Target, 4a-hydroxytetrahydrobiopterin dehydratase from the Terrabacteria group: MPAPENETRLDEAALASLLSSGGGWTRIGDSLTKTYTFKGFKGAVAFVNRVADAASAANHHPDIHLEAYKTVRIVLTTHIAHGLTDADVELAGTLDAVERPTGA

Starting nanobody (VHH): QVQLVESGGGSVQAGGSLRLSCAASGTISSFRAMGWFRQAPGKEREGVAALFVRVGYTYYADSVKGRFTVSLDNAKNTVYLQMNSLKPEDTALYYCAAVSTFPGPLLSPSEYSYWGQGTQVTVSA

Modelled complex:
Amino acid sequence: MPAPENETRLDEAALASLLSSGGGWTRIGDSLTKTYTFKGFKGAVAFVNRVADAASAANHHPDIHLEAYKTVRIVLTTHIAHGLTDADVELAGTLDAVERPTGA
Amino acid sequence: QVQLVESGGGSVQAGGSLRLSCAASGTISSFRAMGWFRQAPGKEREGVAALFVRVGYTYYADSVKGRFTVSLDNAKNTVYLQMNSLKPEDTALYYCAAVSTFPGPLLSPSEYSYWGQGTQVTVSA
Repeated sequence: MPAPENETRLDEAALASLLSSGGGWTRIGDSLTKTYTFKGFKGAVAFVNRVADAASAANHHPDIHLEAYKTVRIVLTTHIAHGLTDADVELAGTLDAVERPTGA
Repeated sequence: QVQLVESGGGSVQAGGSLRLSCAASGTISSFRAMGWFRQAPGKEREGVAALFVRVGYTYYADSVKGRFTVSLDNAKNTVYLQMNSLKPEDTALYYCAAVSTFPGPLLSPSEYSYWGQGTQVTVSA
């Protein structure tokens, strides 16, 4: 059976919008990356847990790097596509929404 | 324009349960996020629970986590809020909201473009 189209599909306009938004997402080769910074370690760990929950719900898992006790660097790619797909763009937007979910 | 209509509000004793429904007039696949917000008299509207429609991720305000569950029925274009173990502090006008773009903060009311008229939930001690 053919693989679902959405496993390799990429809406180029949506990717371009994400990259031009000023939200800190950068394309490096086959990946999207962004670094989030928090006031301290507990806030950073709490964000990592929200990333884990979002990734599990999406069934799409980023590399998560908790560094310098308060920074979280996220790397997104779709290995079977050898590049970016709609799953990467959707999860990137989702992670931005849960960085500070209440806006505080 | 898309319309959102809430239902299922009412009066209940503390410890009771209610299920709210939010029916959308169009397909909800056009939205990125949908959520439930509430406003008690004299307070600002606050986010209660929300979900990303396409990803399926759900998020809850700390005050309701473990007691409330948001869910989605795509076939019916309807979002639900199951509210268990209700407390007097949950008394408020509950709103359904939606947005077609990625919201900045998921539970921030200012990020949402489409709003229902609200359904009242009253919890007696």

The site comprised two helical stretches of the target, R50 to A58 and E90 to V98, and the loop from R100 to G103. In the starting design, binder R32 (CDR1) and R54 (CDR2) formed salt bridges with target E90. Binder F52, V55, Y57 and Y59 (CDR2) and F102 (CDR3) lay against the helices, while CDR3 residues P105 to L107 ran alongside the target loop. Numbering is sequential along each chain and follows no antibody scheme.

All structures and outcomes described here are computational predictions, and none was checked by experiment. Each candidate was made by introducing one or more replacements into the running best.

## Candidate 1: F102L

Computed against the starting design, F102L was negative for binding. In CDR3, the phenylalanine had rested on target E90 and G93, whereas leucine kept only G93. The backbone hydrogen bond from binder L106 to target A97 was also lost. Glycine leaves a flat patch on a helix, which a broad ring probably covered better than a branched side chain. F102 was retained.

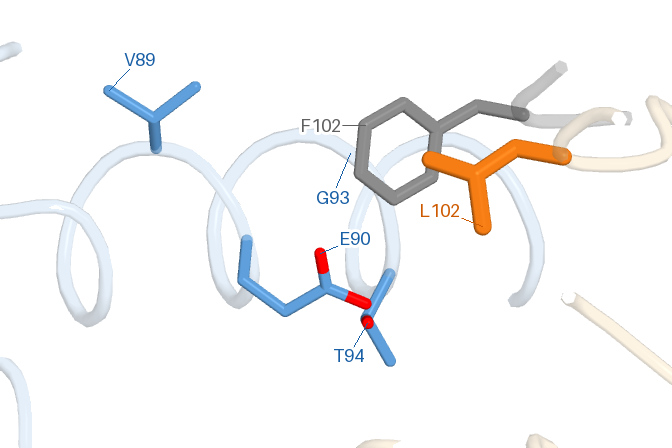
F102L is shown with target V89, E90, G93 and T94, with the old side chain in gray, the new one in orange and target residues in blue. In every panel, a dashed line is a polar contact in that particular model; the text follows the consensus of the predictions, so the two can differ.

## Candidate 2: F52Q

The F52Q variant showed essentially unchanged predicted binding. The CDR2 phenylalanine had contacted target T94 and A97; glutamine gave up A97 but stayed against T94 and formed a hydrogen bond to it. Binder Y57 also gained target T94, and binder F102 gained target A14. These additions may have offset the loss of the ring, but the replacement was not adopted.

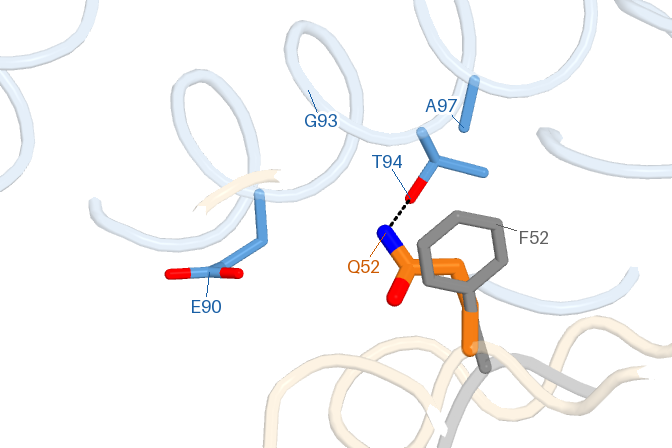
F52Q is shown beside target E90, G93, T94 and A97.

## Candidate 3: P105T

Next to the running best, the P105T variant was predicted to bind the target about equally well. The CDR3 proline had lain against target P101 and G103, and threonine lay against P101 and T102. The proline ring therefore seemed dispensable for following the target loop. The starting design remained the running best.

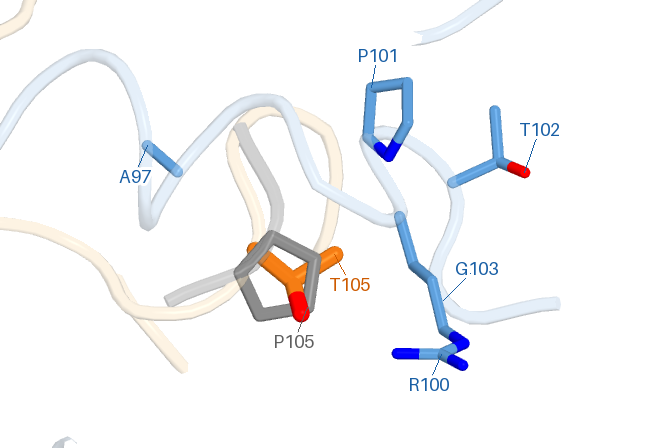
P105T is shown with target A97 and the loop from R100 to G103.

## Candidate 4: Y57N

Y57N was computed to be strongly negative for binding relative to the running best. This CDR2 tyrosine had spanned both helices, contacting target D53 and A54 on one and V98 on the other. With asparagine, the nanobody could not be placed reliably on the target. A short polar side chain probably could not bridge that largely nonpolar surface, and Y57 was kept.

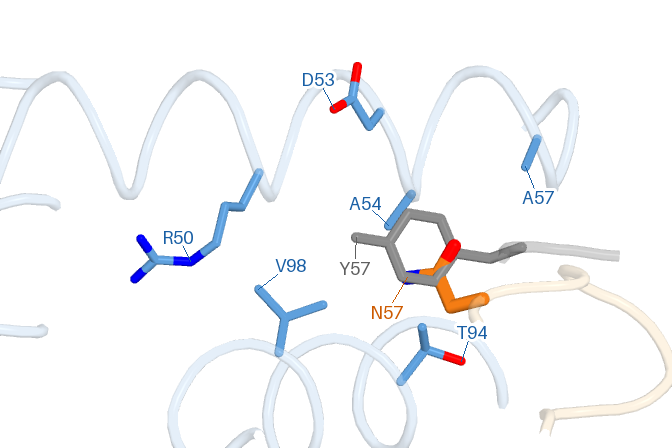
Y57N is shown among target R50, D53, A54, A57, T94 and V98.

## Candidate 5: F102K

The F102K variant showed far poorer predicted binding. It removed the CDR3 ring that had covered target E90 and G93, and no dependable model of the complex emerged. Although lysine could in principle pair with an acidic neighbour, this result and that for leucine together suggested that the patch favored a flat aromatic face. The candidate was discarded.

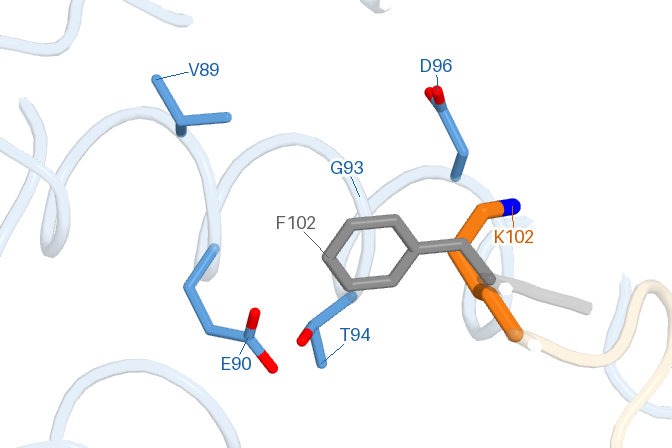
F102K is shown with target V89, E90, G93, T94 and D96.

## Candidate 6: P105A

Next to the running best, the P105A variant was predicted to bind the target better. Alanine preserved the contact with target P101 and lost the one with G103, so the contacts did not explain the gain. A small side chain may have let CDR3 settle more comfortably than either proline or threonine allowed. P105A was carried forward in the new running best.

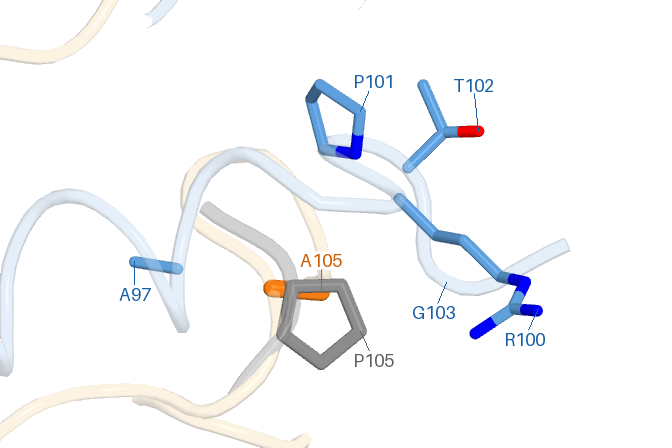
P105A is shown beside target A97, R100, P101, T102 and G103.

## Candidate 7: Y59T

Computed against the running best, Y59T was roughly flat for binding. The CDR2 tyrosine had leaned on target R50 and P101, whereas threonine only grazed P101. Binder R32 added packing against target E90, and binder V55 exchanged target A57 for T94. The backbone hydrogen bond to target A97 passed from binder L106 to G104. This rearrangement may have compensated for the missing ring. Y59 was retained.

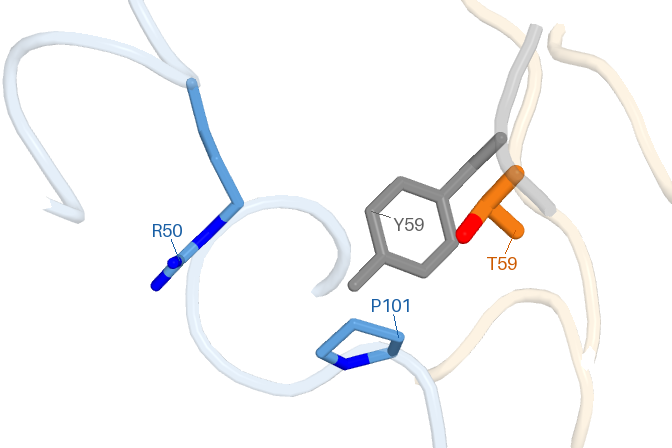
Y59T is shown with target R50 and P101.

## Candidate 8: L106V

The L106V variant showed far better predicted binding. Both residues made backbone hydrogen bonds from CDR3 to target A97 and P101, but valine packed against both partners where leucine had packed against A97 alone. Binder F52 gained target V98 and binder R32 added packing against target E90, while binder V55 and Y57 lost target A57 and V98, respectively.

Valine is β-branched and favors an extended backbone, which may have suited this close pairing of main chains. L106V joined P105A in the running best.

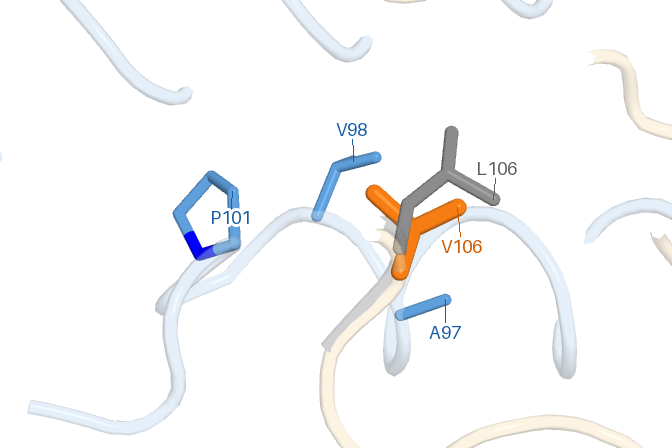
L106V is shown against target A97, V98 and P101.

## Candidate 9: R32K, V55I and G104E

Next to the running best, the variant combining R32K, V55I and G104E was predicted to bind far worse. Beforehand, binder R32 had formed a salt bridge with target E90, binder V55 had contacted target A58 and E90, and G104 in CDR3 had skimmed target D96, A97 and R100. The variant had no reliable bound arrangement, and this candidate alone could not assign the loss to any one replacement. It was discarded.

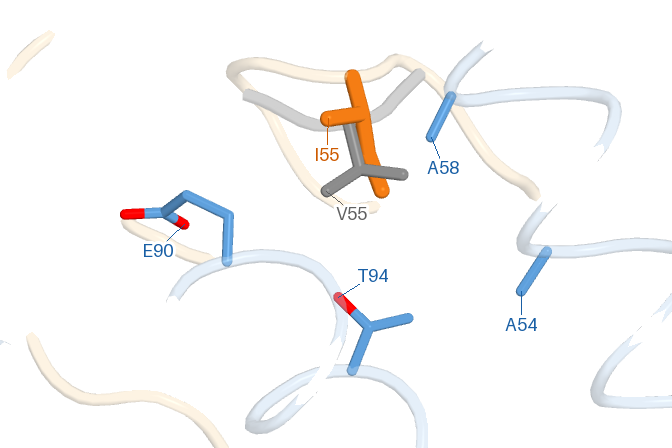
V55I is shown with target A54, A58, E90 and T94, with the variant superimposed on the earlier design's pose.

## Candidate 10: G104E

G104E alone was computed to be strongly negative for binding. Glycine had sat just within reach of target D96, A97 and R100, but glutamate made no consistent contact with the target. A long acidic side chain may have been crowded there, or repelled by D96. This replacement was sufficient for a large loss and could thus have accounted for the preceding result. G104 was kept.

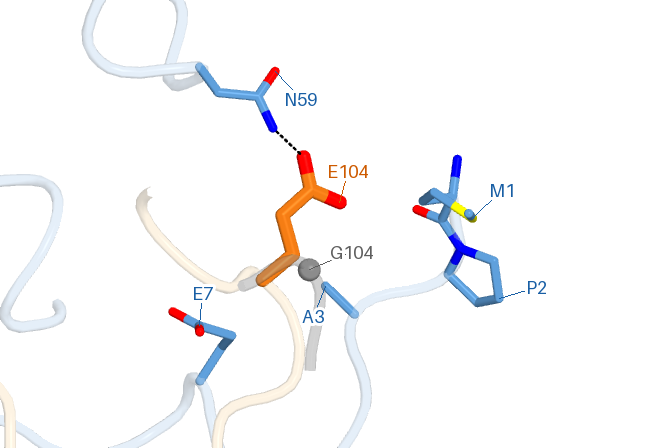
G104E is shown with target M1, P2, A3, E7 and N59, with the old binder superimposed on the new pose.

## Candidate 11: R32K

The R32K variant showed about the same predicted binding as the running best. Lysine in CDR1 maintained the salt bridge with target E90, though without arginine's additional packing. Binder Y57 and V106 both gained target V98, and binder F102 traded target V89 for T94. The positive charge appeared to matter more than which basic residue supplied it. The running best did not change.

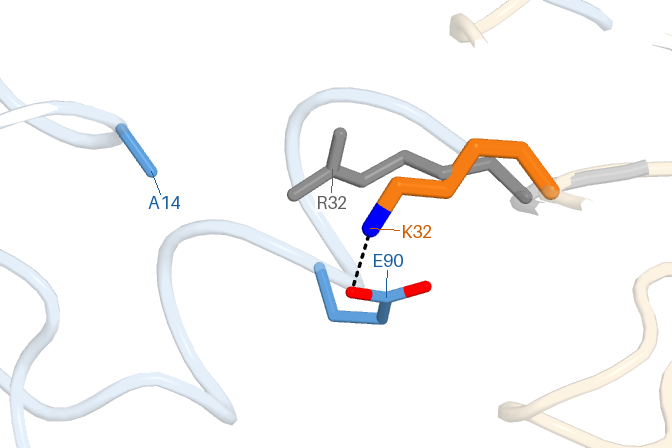
R32K is shown beside target A14 and E90.

## Candidate 12: F52K

Next to the running best, the F52K variant was predicted to bind the target far worse. The CDR2 ring had nestled against target T94, A97 and V98, and with lysine no trustworthy complex was obtained. Because neutral glutamine had been tolerated earlier, the likely difficulty was burying a charge against this uncharged patch, more than losing the ring. F52 was retained.

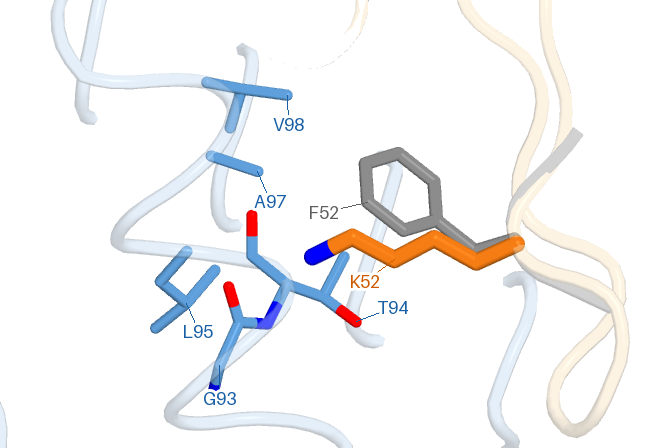
F52K is shown with target G93, T94, L95, A97 and V98, with the variant overlaid on the earlier design's pose.

## Candidate 13: F52M, G104E and A105N

Computed against the running best, the combination of F52M, G104E and A105N was strongly negative for binding. Binder M52 held target T94 but lost A97 and V98. In CDR3, E104 only brushed target S21, D96 and A97, and N105 lost alanine's light contact with the target loop. Binder Y59 left target R50 and P101 for a hydrogen bond to the T94 backbone, and binder Y57 gained target T94 and V98. Binder V106 lost its backbone hydrogen bond to target A97.

G104E had been damaging by itself, so the effects of the other two replacements remained unresolved. None was adopted.

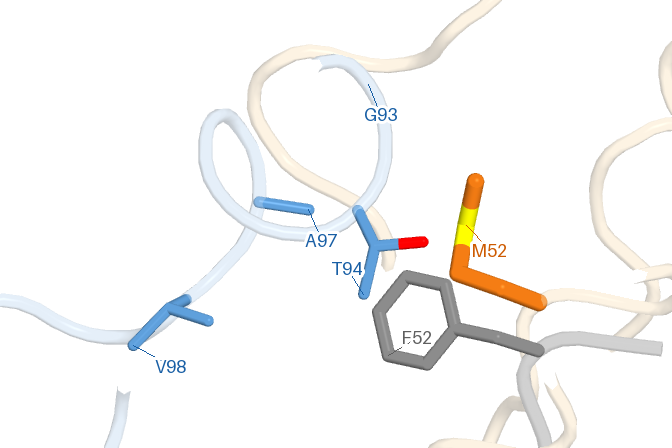
F52M is shown against target G93, T94, A97 and V98.

## Candidate 14: R54Y, Y59F and L107E

The variant carrying R54Y, Y59F and L107E showed far poorer predicted binding. In CDR2, R54 had formed a salt bridge with target E90, and Y59 had contacted target R50, V98 and P101. In CDR3, L107 had made a backbone hydrogen bond to target P101. The variant's position on the target was uncertain. Removal of the salt bridge was a plausible cause, but no replacement was isolated, and all three were dropped.

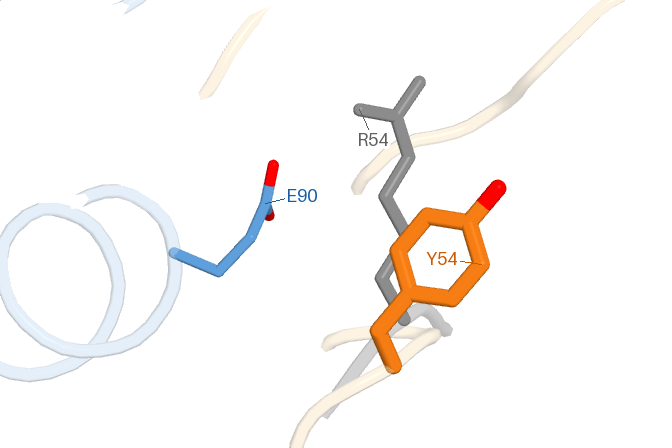
R54Y is shown with target E90, with the variant overlaid on the earlier design's pose.

## Candidate 15: R32K, A33V and V55I

Next to the running best, the variant with R32K, A33V and V55I was predicted to bind better. In CDR1, K32 kept the salt bridge with target E90, while position 33 had no persistent target contact before or after. In CDR2, I55 retained target A58 and exchanged E90 for T94. Binder Y57 and F102 also gained target T94, the latter losing V89, and binder V106 gained target V98.

Since R32K alone had been neutral, the gain probably involved V55I, A33V or the combination, perhaps through closer packing around target T94. All three were carried forward.

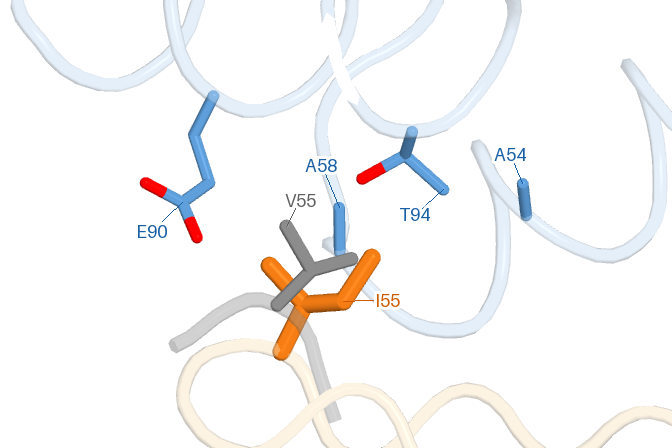
V55I is shown among target A54, A58, E90 and T94.

## Candidate 16: G104P

Computed against the running best, G104P was approximately flat for binding. Proline made the same glancing contacts as glycine with target D96, A97 and R100. This CDR3 position thus seemed not to need glycine's flexibility, which pointed to length or charge as the earlier problem with glutamate. G104 was retained.

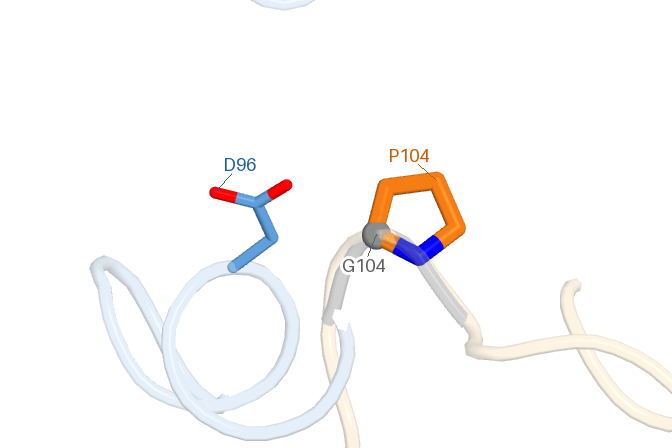
G104P is shown beside target D96.

## Final design and site preferences

Candidate 15 was the best design overall. It carried R32K, A33V, V55I, P105A and L106V, its interface was modelled with confidence, and its predicted binding was far better than that of the starting design.

Final nanobody: QVQLVESGGGSVQAGGSLRLSCAASGTISSFKVMGWFRQAPGKEREGVAALFVRIGYTYYADSVKGRFTVSLDNAKNTVYLQMNSLKPEDTALYYCAAVSTFPGAVLSPSEYSYWGQGTQVTVSA

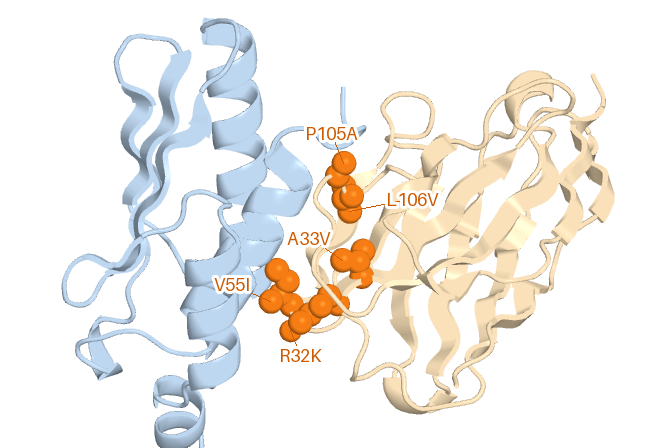
The whole final complex is shown with the target in pale blue, the binder in pale orange and the side chains that differ from the start as orange spheres.

The predictions favored a binder that covered the two helices with nonpolar surface and met target E90 with positive charge. Aromatic rings were preferred at binder position 57, over target D53, A54, A57 and T94, and at position 102, over target E90, G93 and T94. Binder F52 and I55 completed the packing around T94, although glutamine was tolerated at position 52. Target E90 paired with binder R54 and with either arginine or lysine at position 32. Binder position 59 was more permissive, accepting threonine.

Along the target loop, the predictions favored compact CDR3 side chains: glycine or proline at 104, alanine at 105 and, above all, valine at 106. These accompanied backbone hydrogen bonds from binder V106 to target A97 and P101, and from binder L107 to target P101. The binder changes they argued against were lysine at 52 or 102, glutamate at 104, and exchange of the rings at 57 or 102 for smaller side chains.